The target is a long-chain-fatty-acid--CoA ligase from Pteriomorphia, possibly a single domain of it. The binding site joins loops, strands and short helical stretches, mixing hydrophobic side chains with charged ones. The binder is a 117-residue nanobody.

Target sequence: MLCTWKGENVSTTEVANIITTLPFIIDANVYGITVPGHDGRAGMASIILKDNEEMSVEKLNAIYNHLEQKLPKYARPIVLRFERKMRTTGTFKNQKGDLMKEGFDPNIVSDPMYYLSTEAKSYMPLDKESYHHMLQSKL

Starting nanobody: QVQLAESGGGLVQPGGSLRLSCSASGGDIRFFEMGWYRQAPGKQRELVASIAIGGGDRTNYADSVKGRFTISRDNVEKRVYLEMNNLKPEDTAVYYCNARGLTKSYWGQGTQVTVSS

Modelled complex:
Amino acid sequence: MLCTWKGENVSTTEVANIITTLPFIIDANVYGITVPGHDGRAGMASIILKDNEEMSVEKLNAIYNHLEQKLPKYARPIVLRFERKMRTTGTFKNQKGDLMKEGFDPNIVSDPMYYLSTEAKSYMPLDKESYHHMLQSKL
Amino acid sequence: QVQLAESGGGLVQPGGSLRLSCSASGGDIRFFEMGWYRQAPGKQRELVASIAIGGGDRTNYADSVKGRFTISRDNVEKRVYLEMNNLKPEDTAVYYCNARGLTKSYWGQGTQVTVSS
Repeated sequence: MLCTWKGENVSTTEVANIITTLPFIIDANVYGITVPGHDGRAGMASIILKDNEEMSVEKLNAIYNHLEQKLPKYARPIVLRFERKMRTTGTFKNQKGDLMKEGFDPNIVSDPMYYLSTEAKSYMPLDKESYHHMLQSKL
Repeated sequence: QVQLAESGGGLVQPGGSLRLSCSASGGDIRFFEMGWYRQAPGKQRELVASIAIGGGDRTNYADSVKGRFTISRDNVEKRVYLEMNNLKPEDTAVYYCNARGLTKSYWGQGTQVTVSS
């Protein structure tokens, strides 16, 4: 279990603030998601990178290490979504309600997503195959 | 900063084959949606083929090239390929490699493909 609202007191604002202290991140929204086939909720974050930043293994490792150091395991988002910029003049920010409704199904969400892997000590690509595997394993 | 360079273009007869290559530097192509676009004189640039961001090999093809063209990538060598078979005169265009990142799209300079008798 990485981040849960059930039985645990998790401040989404505090988690978002911790995420945004990373130097390559400009904004983050933290919200709860329902995982099909599992009880309770888990945490998810939608992140916007600073201008001219692109994703890398080093950034994914940095996020994992930062959250491991700053947050208890239950408060860490189990999925990260990285929003793409749609205009050259600015960043569009999705509202939390829409983000929660979209969840983390890669057939619905076109933005790149990564799941928390304590085995890999990083966030790993969430694609159709790993999504299916997550739904069938214990979280 | 991602930089892209295309190669493999040229003159080929109808029915022939070509393999385009795109080399990438300054980034890890696993984190980009990679694609090939083409532009014929006087026409808009159009998507030919793309391969999804991340570790999967999901691909998308323009209807006009399905069954004839195959996109692939080599994440270790940081290369993207377009295998073009059964080429037709309407495939004549400048072909561009594209990397679509989170904040920007990155383009190569293009390679000319000419299909003519």

Residues are numbered sequentially along each chain, without an antibody numbering scheme. All structures and binding changes here come from computation, and none is measured in the lab. Each candidate adds mutations to the nanobody that is the best design so far, and they are carried forward only if the candidate overtakes it.

## Candidate 1

Is R30Y+E33Y predicted to enhance binding? No, it is greatly diminished, and the model cannot place the nanobody reliably. In CDR1, R30 only grazes target V57, while E33 forms a salt bridge with target R84. Tyrosine cannot supply that negative charge, a plausible cost, though either mutation could be responsible.

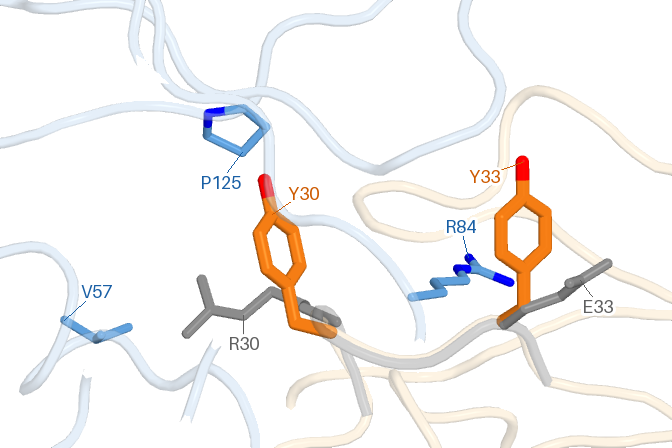
R30Y+E33Y is overlaid on the earlier pose near target V57, R84 and P125, with old side chains gray, new ones orange and target residues blue. Each close-up shows one of several predicted models, with close polar atoms joined by dashes; the description keeps to bonds found in a majority of the models.

## Candidate 2

What is your call on L102Y: keep, cut or indifferent? Cut; predicted binding worsens sharply, with no dependable pose. L102, in CDR3, nestles against target L49, F82 and P112, while its backbone hydrogen-bonds to target E54 and K85. This hydrophobic spot probably cannot accommodate a larger ring with a polar tip.

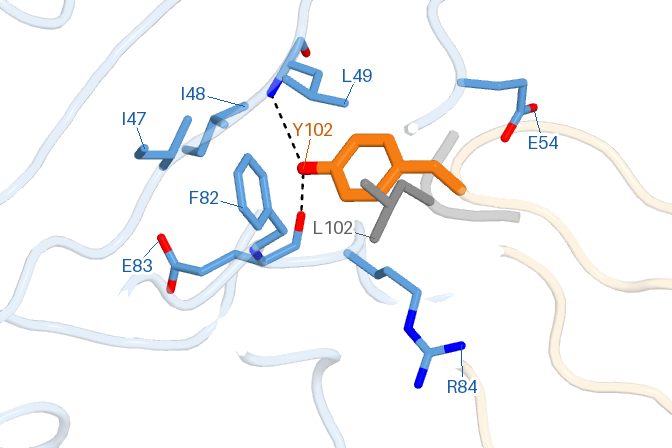
L102Y is shown with target residues including L49, E54 and F82.

## Candidate 3

Does D28V+L102K weaken predicted binding? Yes, severely, and the pose becomes uncertain. D28 in CDR1 merely brushes target V57, so suspicion falls on the lysine, which would put a charge among L102's nonpolar partners. The two mutations are not separated here.

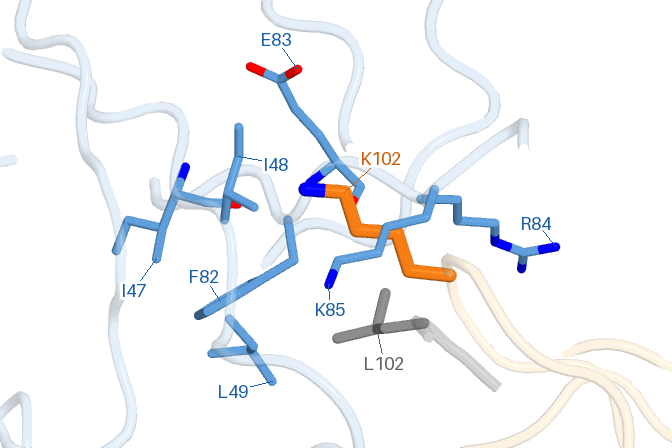
L102K is overlaid on the earlier pose near target L49, F82 and K85.

## Candidate 4

Could you say whether F31K+G55I+L102A is favourable for binding? No, it is predicted to be highly unfavourable, leaving no trustworthy pose. F31 in CDR1 lies against target M55, S56, V57, L60 and Y114, whereas G55 in CDR2 hardly reaches target D127. Charging position 31 and shrinking position 102 probably disrupt both hydrophobic contacts at once.

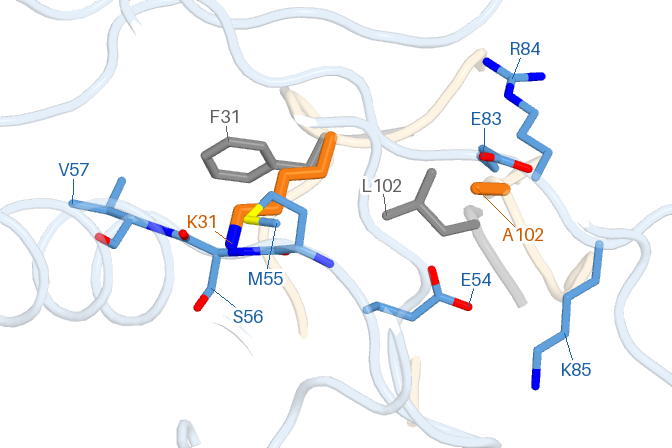
F31K and L102A are overlaid on the earlier pose near target M55, V57, R84 and K85.

## Candidate 5

Is modelled binding enhanced by G101Y+L102R? No, it falls steeply, and no clear binding mode emerges. G101 in CDR3 skims target E54 and R84, where a tyrosine may lack room. Arginine would also bring charge into L102's hydrophobic seat, so either change could do the damage.

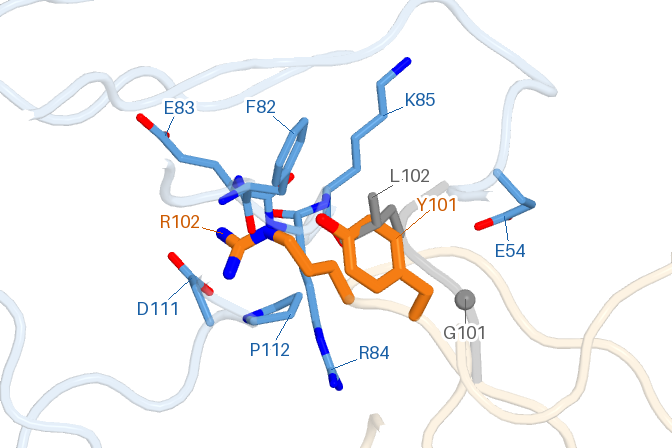
G101Y+L102R is overlaid on the earlier pose near target E54, F82, R84 and P112.

## Candidate 6

Would you keep R30M+F31N, cut it or shrug? Cut it; computed binding is far worse, without a settled pose. R30 makes little contact, so the likelier cause is trading F31's broad ring for a small polar amide beside target M55, V57 and L60.

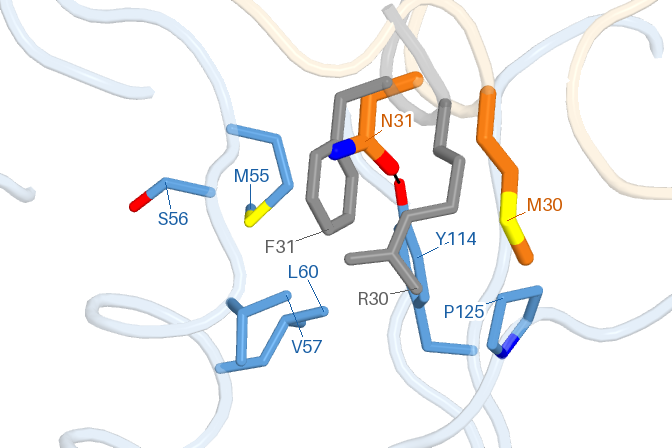
R30M+F31N is shown with target M55, V57, L60 and Y114.

## Candidate 7

Does R30Q weaken binding in the model? No, it strengthens it, and this becomes the best design so far. Like the arginine, Q30 only grazes target V57, now brushing P125 as well, and the nanobody's L102 gains contact with target R84. These small shifts do not clearly explain the gain.

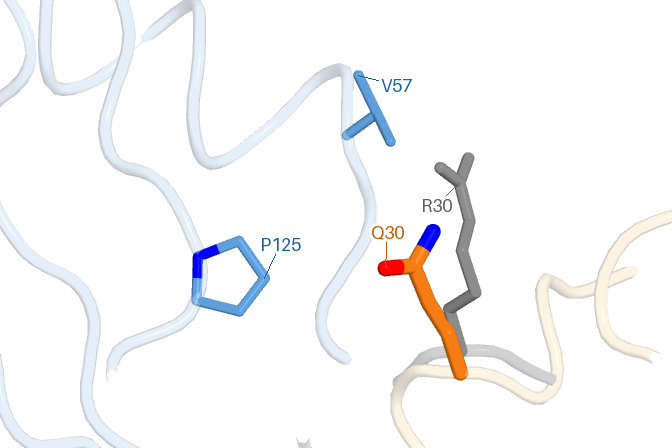
R30Q is shown with target V57 and P125.

## Candidate 8

May I ask whether F31D+T103V is a favourable change? No, predicted binding drops heavily and the placement is unreliable. Aspartate puts a charge on F31's largely nonpolar patch. In CDR3, T103 hydrogen-bonds to target E54 and the backbone of N52 and E53, and valine lacks its hydroxyl. Both changes may contribute.

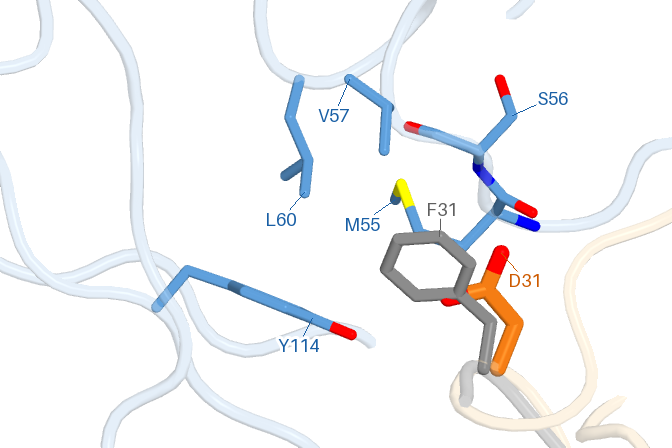
F31D is overlaid on the earlier pose near target M55, V57, L60 and Y114.

## Candidate 9

Is F31L+R100K expected to enhance binding? No, it is diminished. L31 reaches the same target residues as phenylalanine, perhaps less snugly. In CDR3, K100 keeps a positive charge beside target R84 but loses arginine's contact with R87 and its hydrogen bond to the K85 backbone. The nanobody's T103 also loses its bond to target E53. The blame cannot be divided between the mutations.

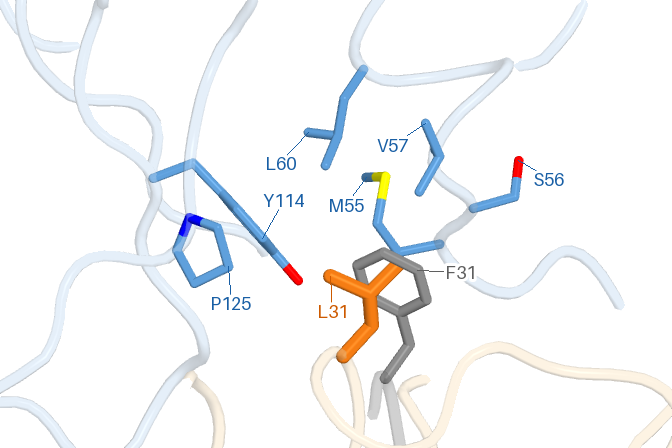
F31L is shown with target M55, V57, L60 and Y114.

## Candidate 10

What is your verdict on F31I? Cut; predicted binding is much worse, and the model finds no convincing pose. Isoleucine is hydrophobic too, so that property alone seems insufficient. Its chain branches near the backbone and probably cannot cover target M55, V57, L60 and Y114 as a flat ring does.

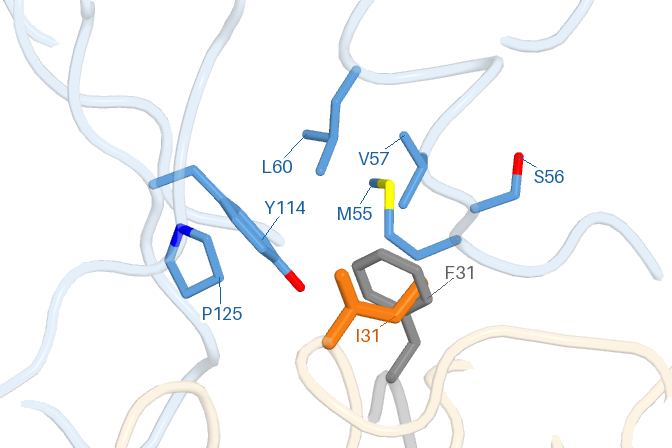
F31I is shown with target M55, V57, L60 and Y114.

## Candidate 11

Does A52G+R100L weaken computed binding? No, it strengthens it, and both mutations join Q30 in the best design so far. R100 holds a positive charge near target R84 and R87, whereas neutral L100 rests against R84 and M86, plausibly relieving repulsion. Position 52 in CDR2 has no steady contact before or after, but glycine could let the loop adjust, so credit remains shared.

The nanobody's I53 gains target Y114 and P125, and F31 also reaches P125. The improvement comes despite lost hydrogen bonds from CDR3 to target E53 and E54, and L102's lost contact with R84.

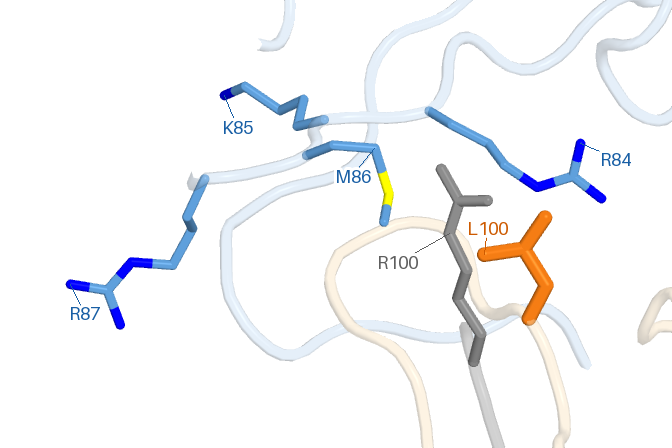
R100L is shown with target R84, K85, M86 and R87.

## Candidate 12

Could you judge whether D28V+F31I+G54L is favourable? No, it is strongly unfavourable in the prediction, with no credible pose. D28 and CDR2's G54 only skirt target V57 and P125, respectively. F31I was already damaging alone and could account for the result, so little is learned about its companions.

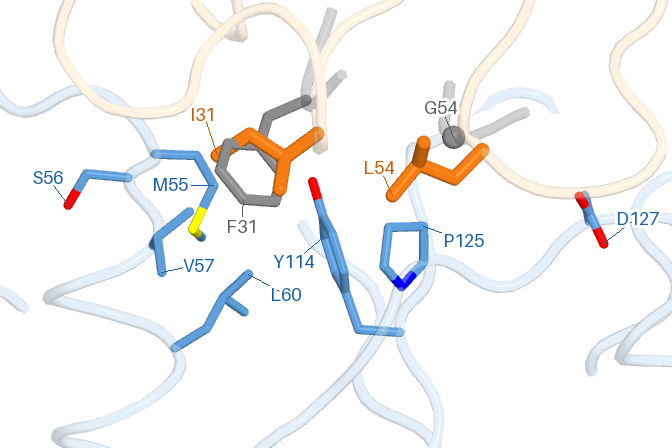
F31I and G54L are shown with target residues including V57, Y114, P125 and D127.

## Candidate 13

Is predicted binding enhanced by I53V? No, it is diminished. I53 spans target P112, Y114 and P125, while valine, one carbon shorter, holds only P112. The nanobody's F31 also loses P125. CDR3 regains hydrogen bonds to target E53 and E54 and adds contact with M55, but these apparently do not compensate.

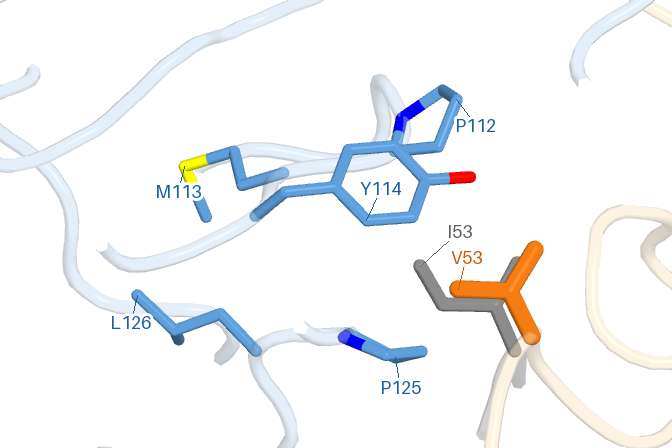
I53V is shown with target P112, Y114 and P125.

## Candidate 14

Keep, cut or indifferent on F31Y+I53V? Cut; modelled binding worsens greatly. V53 again holds only target P112, and Y31 keeps phenylalanine's partners except P125. Since I53V alone costs less, the tyrosine seems to add harm. The contacts do not show why, though its hydroxyl may suit this patch poorly.

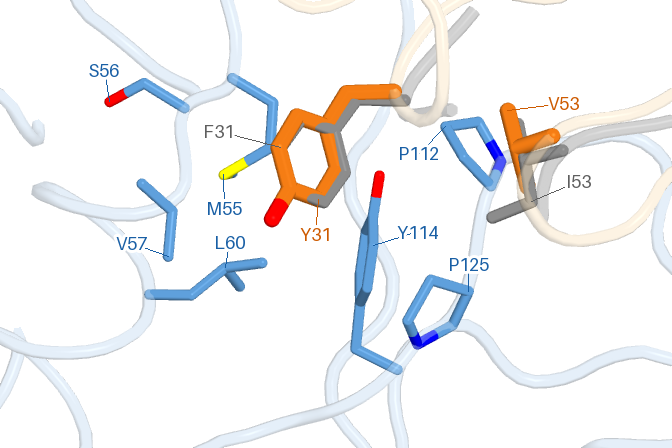
F31Y+I53V is shown with target M55, V57, P112, Y114 and P125.

## Candidate 15

Is I53S predicted to weaken binding? Yes, by a wide margin. Small, polar serine gives up the packing against target P112, Y114 and P125, just grazing P112 and R84. The nanobody's F31 loses P125, and its D57 loses packing with target K128 and a hydrogen bond to E129. From isoleucine to valine to serine, the trend suggests that hydrophobic reach matters here.

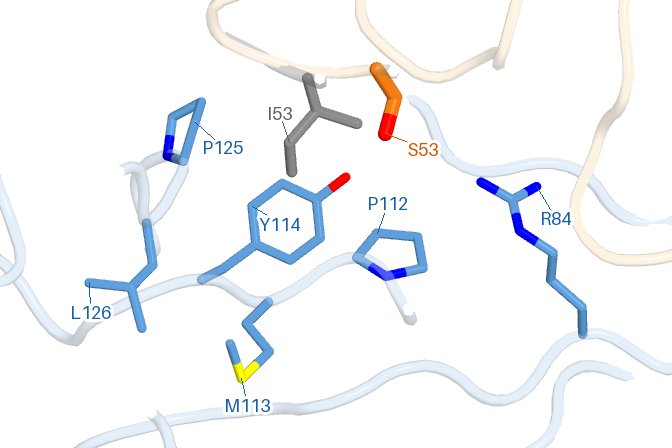
I53S is shown with target R84, P112, Y114 and P125.

## Candidate 16

Would you say R58I+T103Y+K104R is favourable for binding? Yes, it is predicted to be, and all three mutations are kept. Y103 gives up threonine's hydrogen bonds to target E54, but bonds to the L49 backbone and extends its packing from D51 to K50, N52, K85 and F92.

In CDR2, I58 replaces arginine's hydrogen bond to the target P106 backbone with packing against that proline, and still touches K128. The neighbouring D57 gains a backbone hydrogen bond to target K128. In CDR3, R104 scarcely meets target E54, just like the lysine before it. Tyrosine's wider footprint is an appealing explanation, but no candidate isolates it.

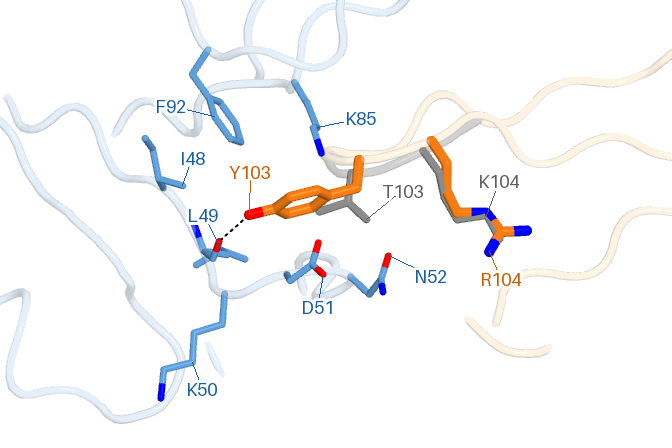
T103Y and K104R are shown with target L49, K50, D51, N52, K85 and F92.

## What this target wants

The best design overall carries R30Q+A52G+R58I+R100L+T103Y+K104R. It is predicted to bind far better than the starting nanobody, with a confidently modelled interface.

Final nanobody: QVQLAESGGGLVQPGGSLRLSCSASGGDIQFFEMGWYRQAPGKQRELVASIGIGGGDITNYADSVKGRFTISRDNVEKRVYLEMNNLKPEDTAVYYCNALGLYRSYWGQGTQVTVSS

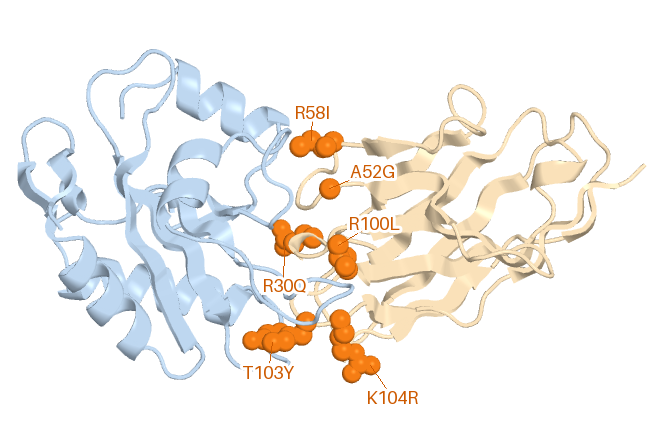
The final complex shows the target in pale blue, the nanobody in pale orange and the mutated side chains as orange spheres.

The predictions favor three hydrophobic anchors on the nanobody. Position 31 prefers phenylalanine against target M55, V57, L60 and Y114. Position 53 prefers isoleucine, long enough to span target P112, Y114 and P125. Position 102 prefers leucine against target L49, F82 and P112, with its backbone bonded to E54 and K85.

Around these, the predictions favor glutamine over arginine at 30. With less certainty, because they arrive alongside other mutations, they favor neutral leucine at 100 beside target R84, tyrosine at 103 along the target's K50–N52 loop, and isoleucine at 58 against target P106. The nanobody's F32 and Y106 contact target E54, and its G55 and D57 hydrogen-bond along target D127–E129, though none is mutated alone.

The predictions argue against charged or polar groups at the anchors, and probably against positive charge facing target R84. Even conservative anchor swaps such as F31I and I53V lower predicted binding, so shape appears to matter as well as hydrophobicity.